Recognition of ribonuclease VapC by a helical minibinder

A surface that mixes hydrophobic side chains, charged groups and exposed backbone poses a chemical problem: a partner must displace water from the nonpolar parts without stranding the polar ones. The target here, ribonuclease VapC from Myxococcota, presents such a surface, built mostly from helices with some strand and loop. The structures and binding effects described below are inferred by computation, and none has been observed in an experiment.

Target sequence: MSYLLDTCVVSEPTKPRPSAAVLAWLRSVDPDALHVSVITIGELERGIERLPDGARRRALRGWLEQLRGEATSRLLPVTDAVATEWGRLMAAAERRGAVLPVMDALIGATAIVHGLTVVTRNTSDIGRTGAAMLDPWHGA

Starting design, a minibinder of 64 residues: MDEEADAYLNDLRSAVADLTPESRFAFLLSMFAEFLARFGPDGSDDPYEVYEKALEVFREVVEQ

A model of the two together, with the target as the first chain:
Amino acid sequence: MSYLLDTCVVSEPTKPRPSAAVLAWLRSVDPDALHVSVITIGELERGIERLPDGARRRALRGWLEQLRGEATSRLLPVTDAVATEWGRLMAAAERRGAVLPVMDALIGATAIVHGLTVVTRNTSDIGRTGAAMLDPWHGA
Amino acid sequence: MDEEADAYLNDLRSAVADLTPESRFAFLLSMFAEFLARFGPDGSDDPYEVYEKALEVFREVVEQ
Repeated sequence: MSYLLDTCVVSEPTKPRPSAAVLAWLRSVDPDALHVSVITIGELERGIERLPDGARRRALRGWLEQLRGEATSRLLPVTDAVATEWGRLMAAAERRGAVLPVMDALIGATAIVHGLTVVTRNTSDIGRTGAAMLDPWHGA
Repeated sequence: MDEEADAYLNDLRSAVADLTPESRFAFLLSMFAEFLARFGPDGSDDPYEVYEKALEVFREVVEQ
């Protein structure tokens, strides 16, 4: 089984008191099964840019740069196929009168195109895409 | 902190040297949490400065 990690999962280990359930889940999975979207890289960059100058910001920036460098084929771009699926998901949500945030739709579209399970705490918004999901905070 | 930091950096060097290239990404995902569990934020910059050195160690090993 292969996974697409949502931003909340990737950022959890950087918190002062990360969820033990999330850390245990990350340790339990095949390392080759883990993927991350370029969208998540952008969201992490945004979060780091918001931090005050200092050693924590520098450490997290170094970590993100190294993580990007080691991701290789695990770092998934927004391709033509992903953008096409995204458009389908957005239009379907609009027809239902549902709110589907753009970034969650991009994550869901990526997962659908690549046949991945989205690992996330945000099962409400990701669930609106129809992508398969796993919540490691509750799915122990 | 200096002796514990040196021990951590030595342990890290050995652990990274044993990683397959395929395992490096997953190792990095957890590396910050494992670091903070050992050194914890203490209100100062000192733990994070050690982590910057840890990243340098990681790079040195994987570039060999």

Each step mutates the best design so far and is compared with it.

1. Leu36Met/Phe58Met is predicted to impair binding. Phe58, on binder helix 3, rests against target Gln66 and Glu70, whereas methionine only grazes Gln66. On binder helix 2, Leu36 brushes target Thr14, Lys15 and Pro16, and Met36 finds no lasting partner. Lost packing is a plausible cause, and the starting design is kept.

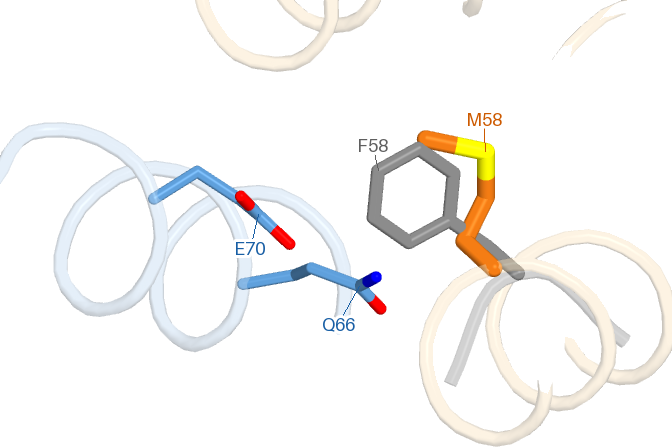
Phe58Met is shown with the old side chain in gray, the new one in orange, and target Gln66 and Glu70 in blue. In every panel, a dashed line is a polar contact in that particular model; some don't hold up in repeat predictions, and the text doesn't count them.

2. Phe25Gln/Leu29Ile/Ser30Asp/Val62Leu is predicted to impair binding severely. Phe25, on binder helix 2, sits among target Leu34, Val36, Leu67, Glu70, Ala71 and Arg74, and binder Leu29 also meets Leu67. The variant cannot be placed reliably on the target, so its contacts are unknown. A polar amide probably suits this largely hydrophobic pocket poorly, though the other mutations may contribute.

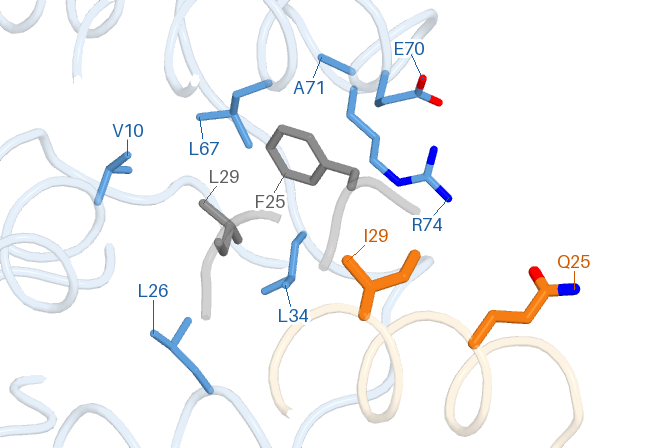
Phe25Gln and Leu29Ile are laid onto the earlier design's pose, near target Leu34, Leu67, Glu70 and Ala71.

3. With Glu22Gly/Phe25Asn, a large impairment of binding is predicted. Binder Glu22, on helix 2, lies against target Asp32 and makes a backbone hydrogen bond to target Arg74. No dependable complex emerges for the variant. Asparagine is likely too small and polar to replace the phenyl ring, and glycine may loosen the helix.

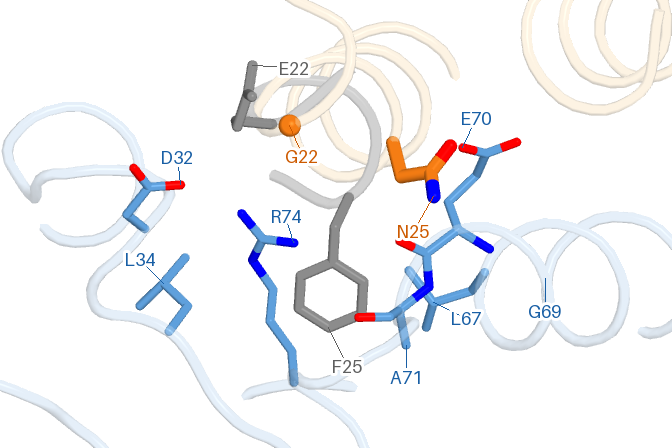
Phe25Asn and Glu22Gly are superimposed on the earlier design's pose, beside target Asp32, Leu34, Leu67 and Arg74.

4. Ser23Asp/Phe25Tyr/Phe32Met/Tyr51His is predicted to impair binding greatly. In the starting design, Phe32 of helix 2 contacts target Thr14, Ala59, Leu60 and Trp63, while Tyr51 of helix 3 shares Ala59 and Trp63. The variant's binding mode is uncertain. Burying a hydroxyl at binder position 25 could be costly, but that cannot be separated from the other changes.

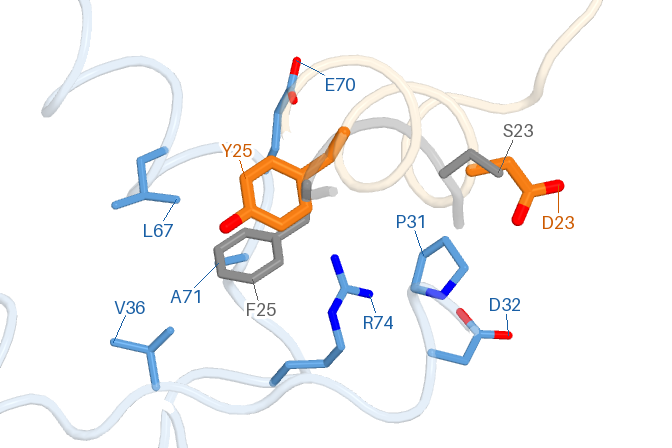
Phe25Tyr and Ser23Asp appear with target Pro31, Asp32, Val36, Leu67 and Arg74.

5. The prediction for Phe25Gln/Ala26Trp/Leu29Val/Asp45Ile is strongly impaired binding. Binder Ala26 ordinarily touches target Pro31, and Asp45, on binder helix 3, touches target Ala55. The variant has no well-defined position on the target. Its helix 2 loses hydrophobic bulk at positions 25 and 29 and gains an indole at 26, which may spoil the fit.

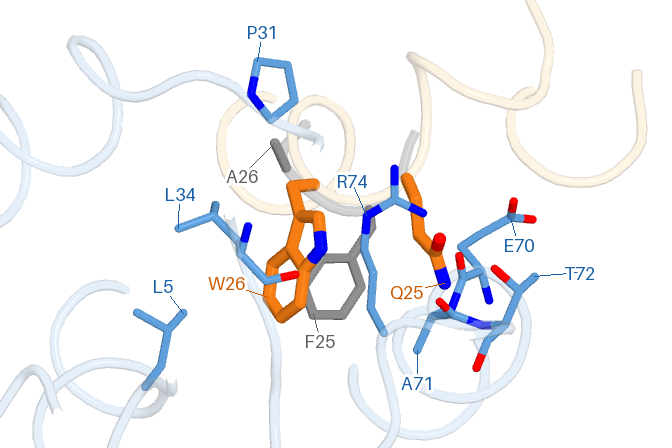
Phe25Gln and Ala26Trp are overlaid on the earlier design's pose, with target Leu5, Pro31, Leu34 and Arg74.

6. Leu28Ser/Glu52Gln is predicted to impair binding sharply. Leu28, on binder helix 2, nestles against target Gln66, Leu67 and Glu70, and Glu52, on binder helix 3, forms a salt bridge with target Arg58. Serine gives up most of the nonpolar surface and glutamine gives up the charge. Either loss could explain why no trustworthy complex is found.

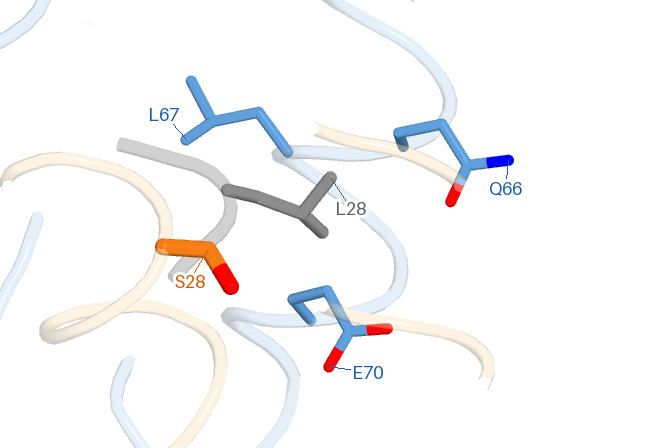
Leu28Ser is drawn beside target Gln66, Leu67 and Glu70.

7. For Ala33Phe/Phe58Ser, binding is predicted to be severely impaired. Ala33, on binder helix 2, fits against target Pro13 and Leu23, close enough for a main-chain hydrogen bond with Pro13. A phenyl ring may obstruct this approach, while serine removes the ring at binder position 58. The variant's placement is too uncertain to check either idea.

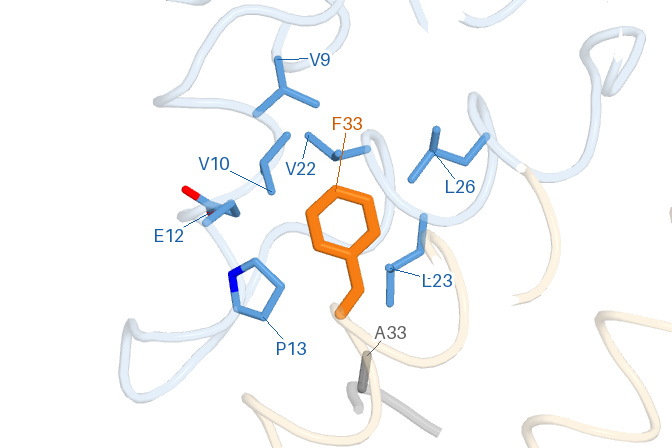
Ala33Phe is shown among target Val10, Pro13, Leu23 and Leu26.

8. Leu36Pro/Glu52Asp is predicted to impair binding. Binder Asp52 keeps the salt bridge to target Arg58, but the shorter side chain loses target Ala59. Binder Pro36 only skims target Pro16, and binder Leu55 trades target Trp63 for Gln66. Reduced packing and proline's tendency to disturb helices are both possible causes.

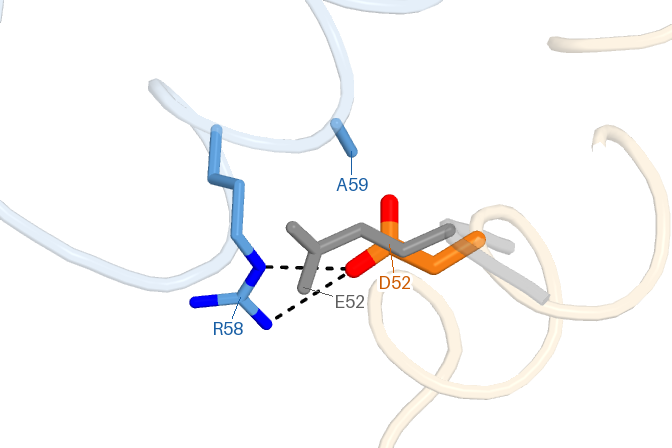
Glu52Asp appears with target Arg58 and Ala59.

9. Phe25Trp/Ala33Leu/Glu52Asn/Arg59His brings a large predicted impairment of binding. It enlarges closely fitted residues on binder helix 2, removes the charge facing target Arg58, and replaces the helix 3 arginine that lies on target Gln66. No reliable bound arrangement results. Tryptophan may be too large for the pocket, although any of these mutations could be responsible.

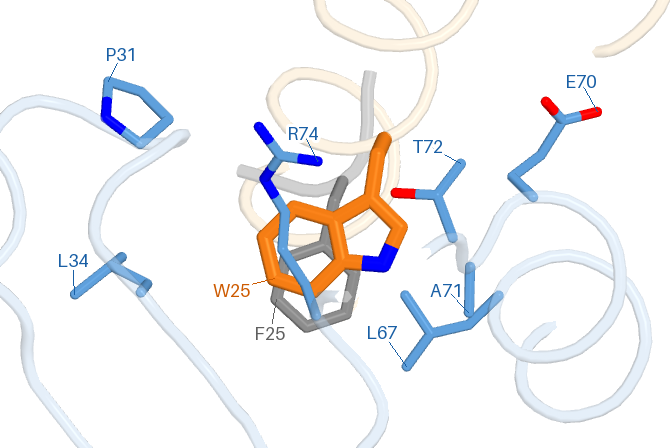
Phe25Trp is drawn with target Leu34, Leu67, Glu70, Ala71 and Arg74.

10. Glu22Ser/Phe32Met is predicted to improve binding. Binder Ser22 retains the backbone hydrogen bond to target Arg74 and removes a carboxylate from beside target Asp32, which may relieve repulsion. Binder Met32 holds target Thr14 and Leu60 but gives up Ala59 and Trp63, and binder Tyr51 also loosens from that pair. Added packing therefore does not explain the gain, and neither mutation is tested alone. The variant becomes the best design so far.

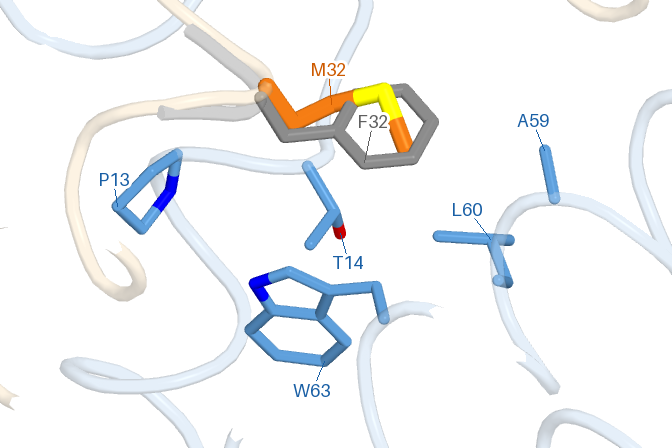
Phe32Met is shown with target Thr14, Ala59, Leu60 and Trp63.

11. Asp2Ser/Ala26Leu is predicted to impair binding greatly. Position 2, on binder helix 1, has no lasting target contact in either form. The new leucine keeps target Pro31 and also reaches target Leu26, but binder Pro41 and Asp45 lose target Pro16 and Ala55, respectively. The larger side chain may shift the binder, though the contacts do not clearly account for so large an effect.

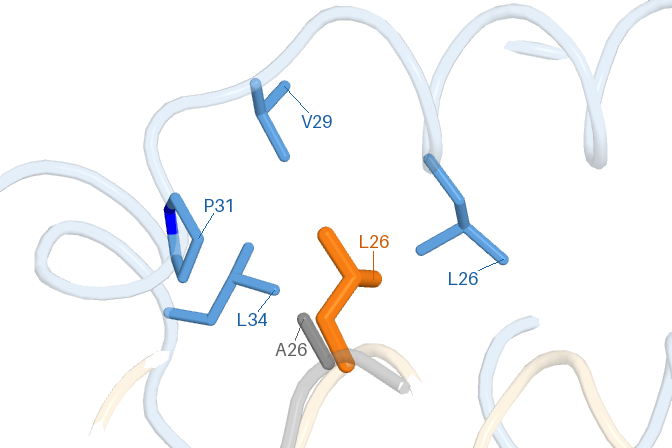
The binder's Ala26Leu is drawn near target Leu26, Val29, Pro31 and Leu34.

12. With Asp45Ser/Arg59Asn, binding is predicted to be strongly impaired. Binder Ser45 loses target Ala55, while binder Asn59 preserves the arginine's hydrogen bond to target Gln66 and adds packing there. Binder Tyr48 even gains a hydrogen bond to target Arg56. These modest changes leave the outcome largely unexplained.

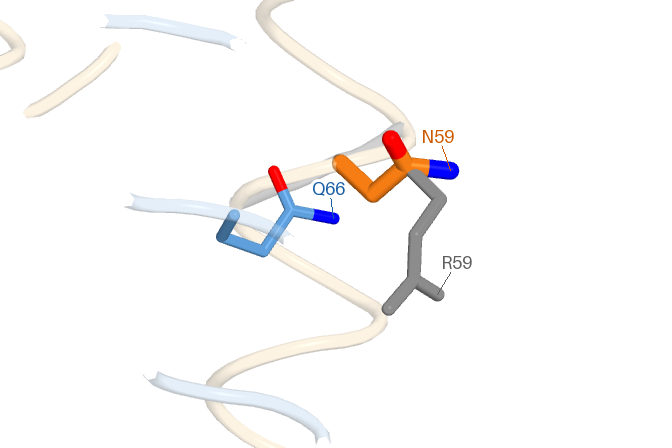
Arg59Asn appears beside target Gln66.

13. Ser30Asp/Ala33Tyr is predicted to impair binding severely. On binder helix 2, Asp30 gains a salt bridge to target Arg27, and Tyr33 reaches target Pro18 as well as Pro13 and Leu23. However, the main-chain hydrogen bond to Pro13 disappears. Together with steps 7 and 9, this suggests that close approach at position 33 is worth more than extra side-chain contact.

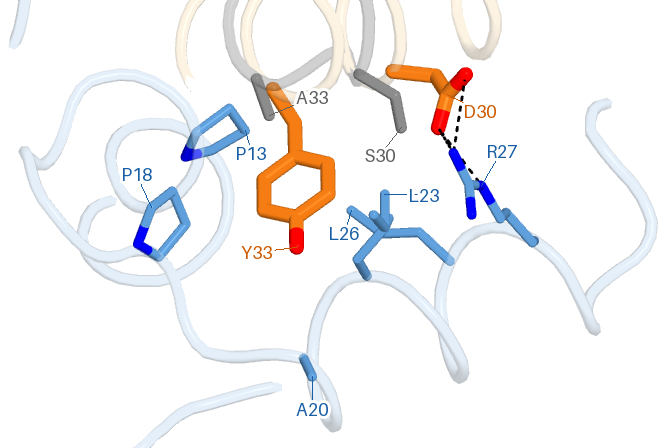
Ala33Tyr and Ser30Asp are shown with target Pro13, Pro18, Leu23 and Arg27.

14. For Met32Tyr/Glu52Asp, the predicted impairment of binding is large. Binder Tyr32 meets target Thr14 and Leu60, as methionine does. Binder Asp52 this time loses the salt bridge to target Arg58 and scarcely reaches target Ala59. The shortened reach, or a hydroxyl in a mostly nonpolar setting, may outweigh a new salt bridge between binder Arg24 and target Glu70.

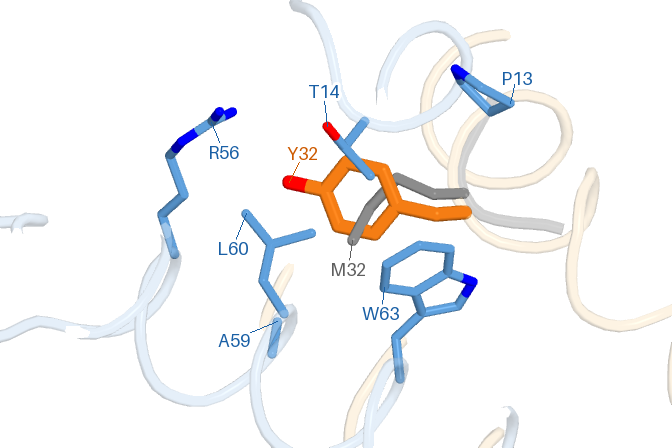
Met32Tyr is drawn among target Thr14, Ala59, Leu60 and Trp63.

15. Arg24Tyr/Tyr51Leu/Phe58Ile/Val62Ile is predicted to impair binding sharply. Before mutation, binder Arg24 and Phe58 both lean on target Glu70, while binder Tyr51 and Val62 make only glancing contacts. The variant cannot be positioned with confidence. Losing both a positive charge and a flat ring's fit beside Glu70 may matter, as may isoleucine's branched shape within helix 3.

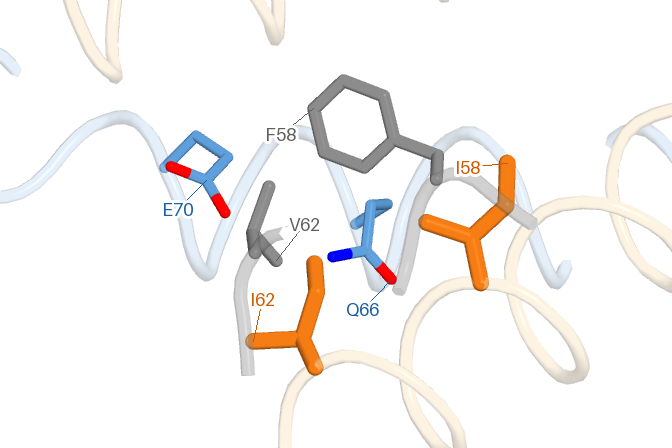
Phe58Ile and Val62Ile are laid onto the earlier design's pose, next to target Gln66 and Glu70.

16. With Leu36Arg/Gly43Glu/Val50Leu/Tyr51Phe, binding is predicted to improve. Where leucine merely brushes target Lys15, binder Arg36 hydrogen-bonds to the backbone of target Thr14 and Lys15 and lies against Pro16. Glu43, in the binder's loop, also reaches Pro16. On binder helix 3, Phe51 settles on target Trp63, and Leu50 has no lasting target contact. Arginine's long reach and hydrogen-bond donors suit exposed backbone, but the gain belongs to the whole set, which is carried forward.

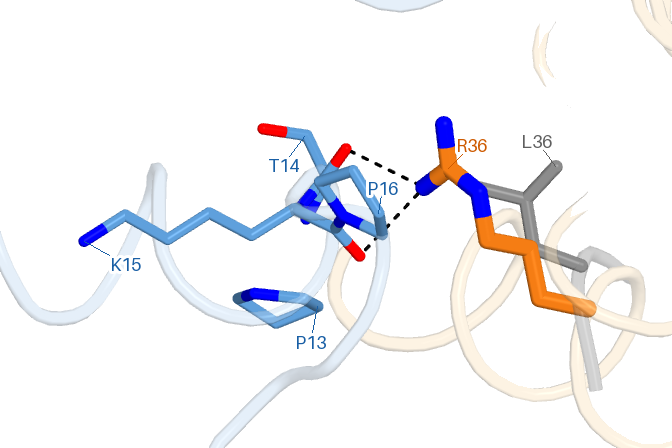
Leu36Arg is shown with target Pro13, Thr14, Lys15 and Pro16.

17. Ala26Leu/Leu28Ile/Met32Leu/Phe58Tyr is predicted to impair binding. Binder Ile28 loses target Glu70, and binder Leu32 loses target Leu60. In return, binder Tyr58 hydrogen-bonds to Glu70 and touches target Gln66, and the leucine at binder position 26 reaches target Leu26. These gains apparently fail to compensate, suggesting that side-chain shape matters even when hydrophobicity is conserved.

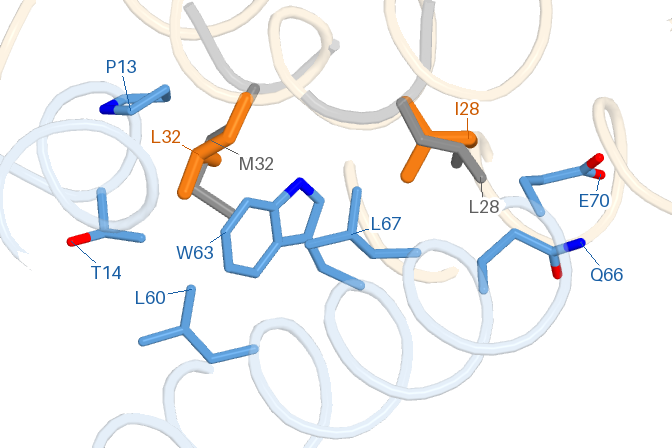
Leu28Ile and Met32Leu appear with target Thr14, Leu60, Trp63, Gln66, Leu67 and Glu70.

The best design overall comes from step 16. It carries Glu22Ser/Phe32Met/Leu36Arg/Gly43Glu/Val50Leu/Tyr51Phe, has a confidently modelled interface, and is predicted to bind better than the starting design.

Final sequence: MDEEADAYLNDLRSAVADLTPSSRFAFLLSMMAEFRARFGPDESDDPYELFEKALEVFREVVEQ

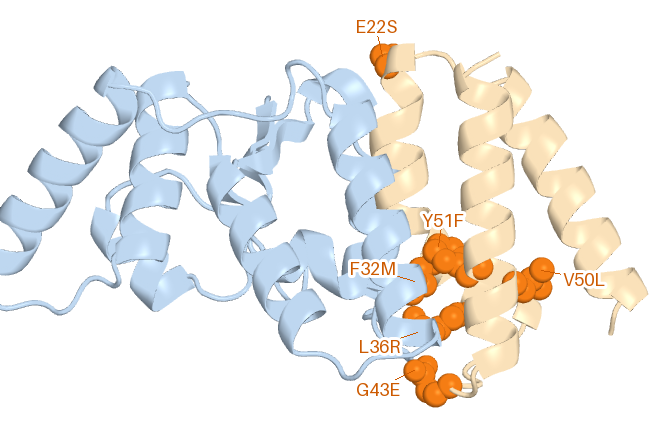
The final complex shows the target in pale blue and the binder in pale orange, with side chains that differ from the start as orange spheres.

Because every step combines mutations, preferences at single positions remain inferences. The predictions favor a closely fitted hydrophobic face on binder helix 2: Phe25 in the pocket around target Leu34, Val36 and Leu67, leucines at 28 and 29, and flexible methionine at 32. They favor small alanines at 26 and 33, neutral serine at 22 beside target Asp32, and a long hydrogen-bond donor at 36 for the target's exposed backbone.

On binder helix 3, they favor Phe51 and Leu55 against target Trp63, Tyr48 over target Ala55, Arg56 and Ala59, Glu52 reaching target Arg58, and Phe58 against target Glu70. They disfavor polar or larger replacements for Phe25, bulk at 26 or 33, a shortened or uncharged residue at 52, and substitutions at 28 or 58, even when a variant gains contacts elsewhere.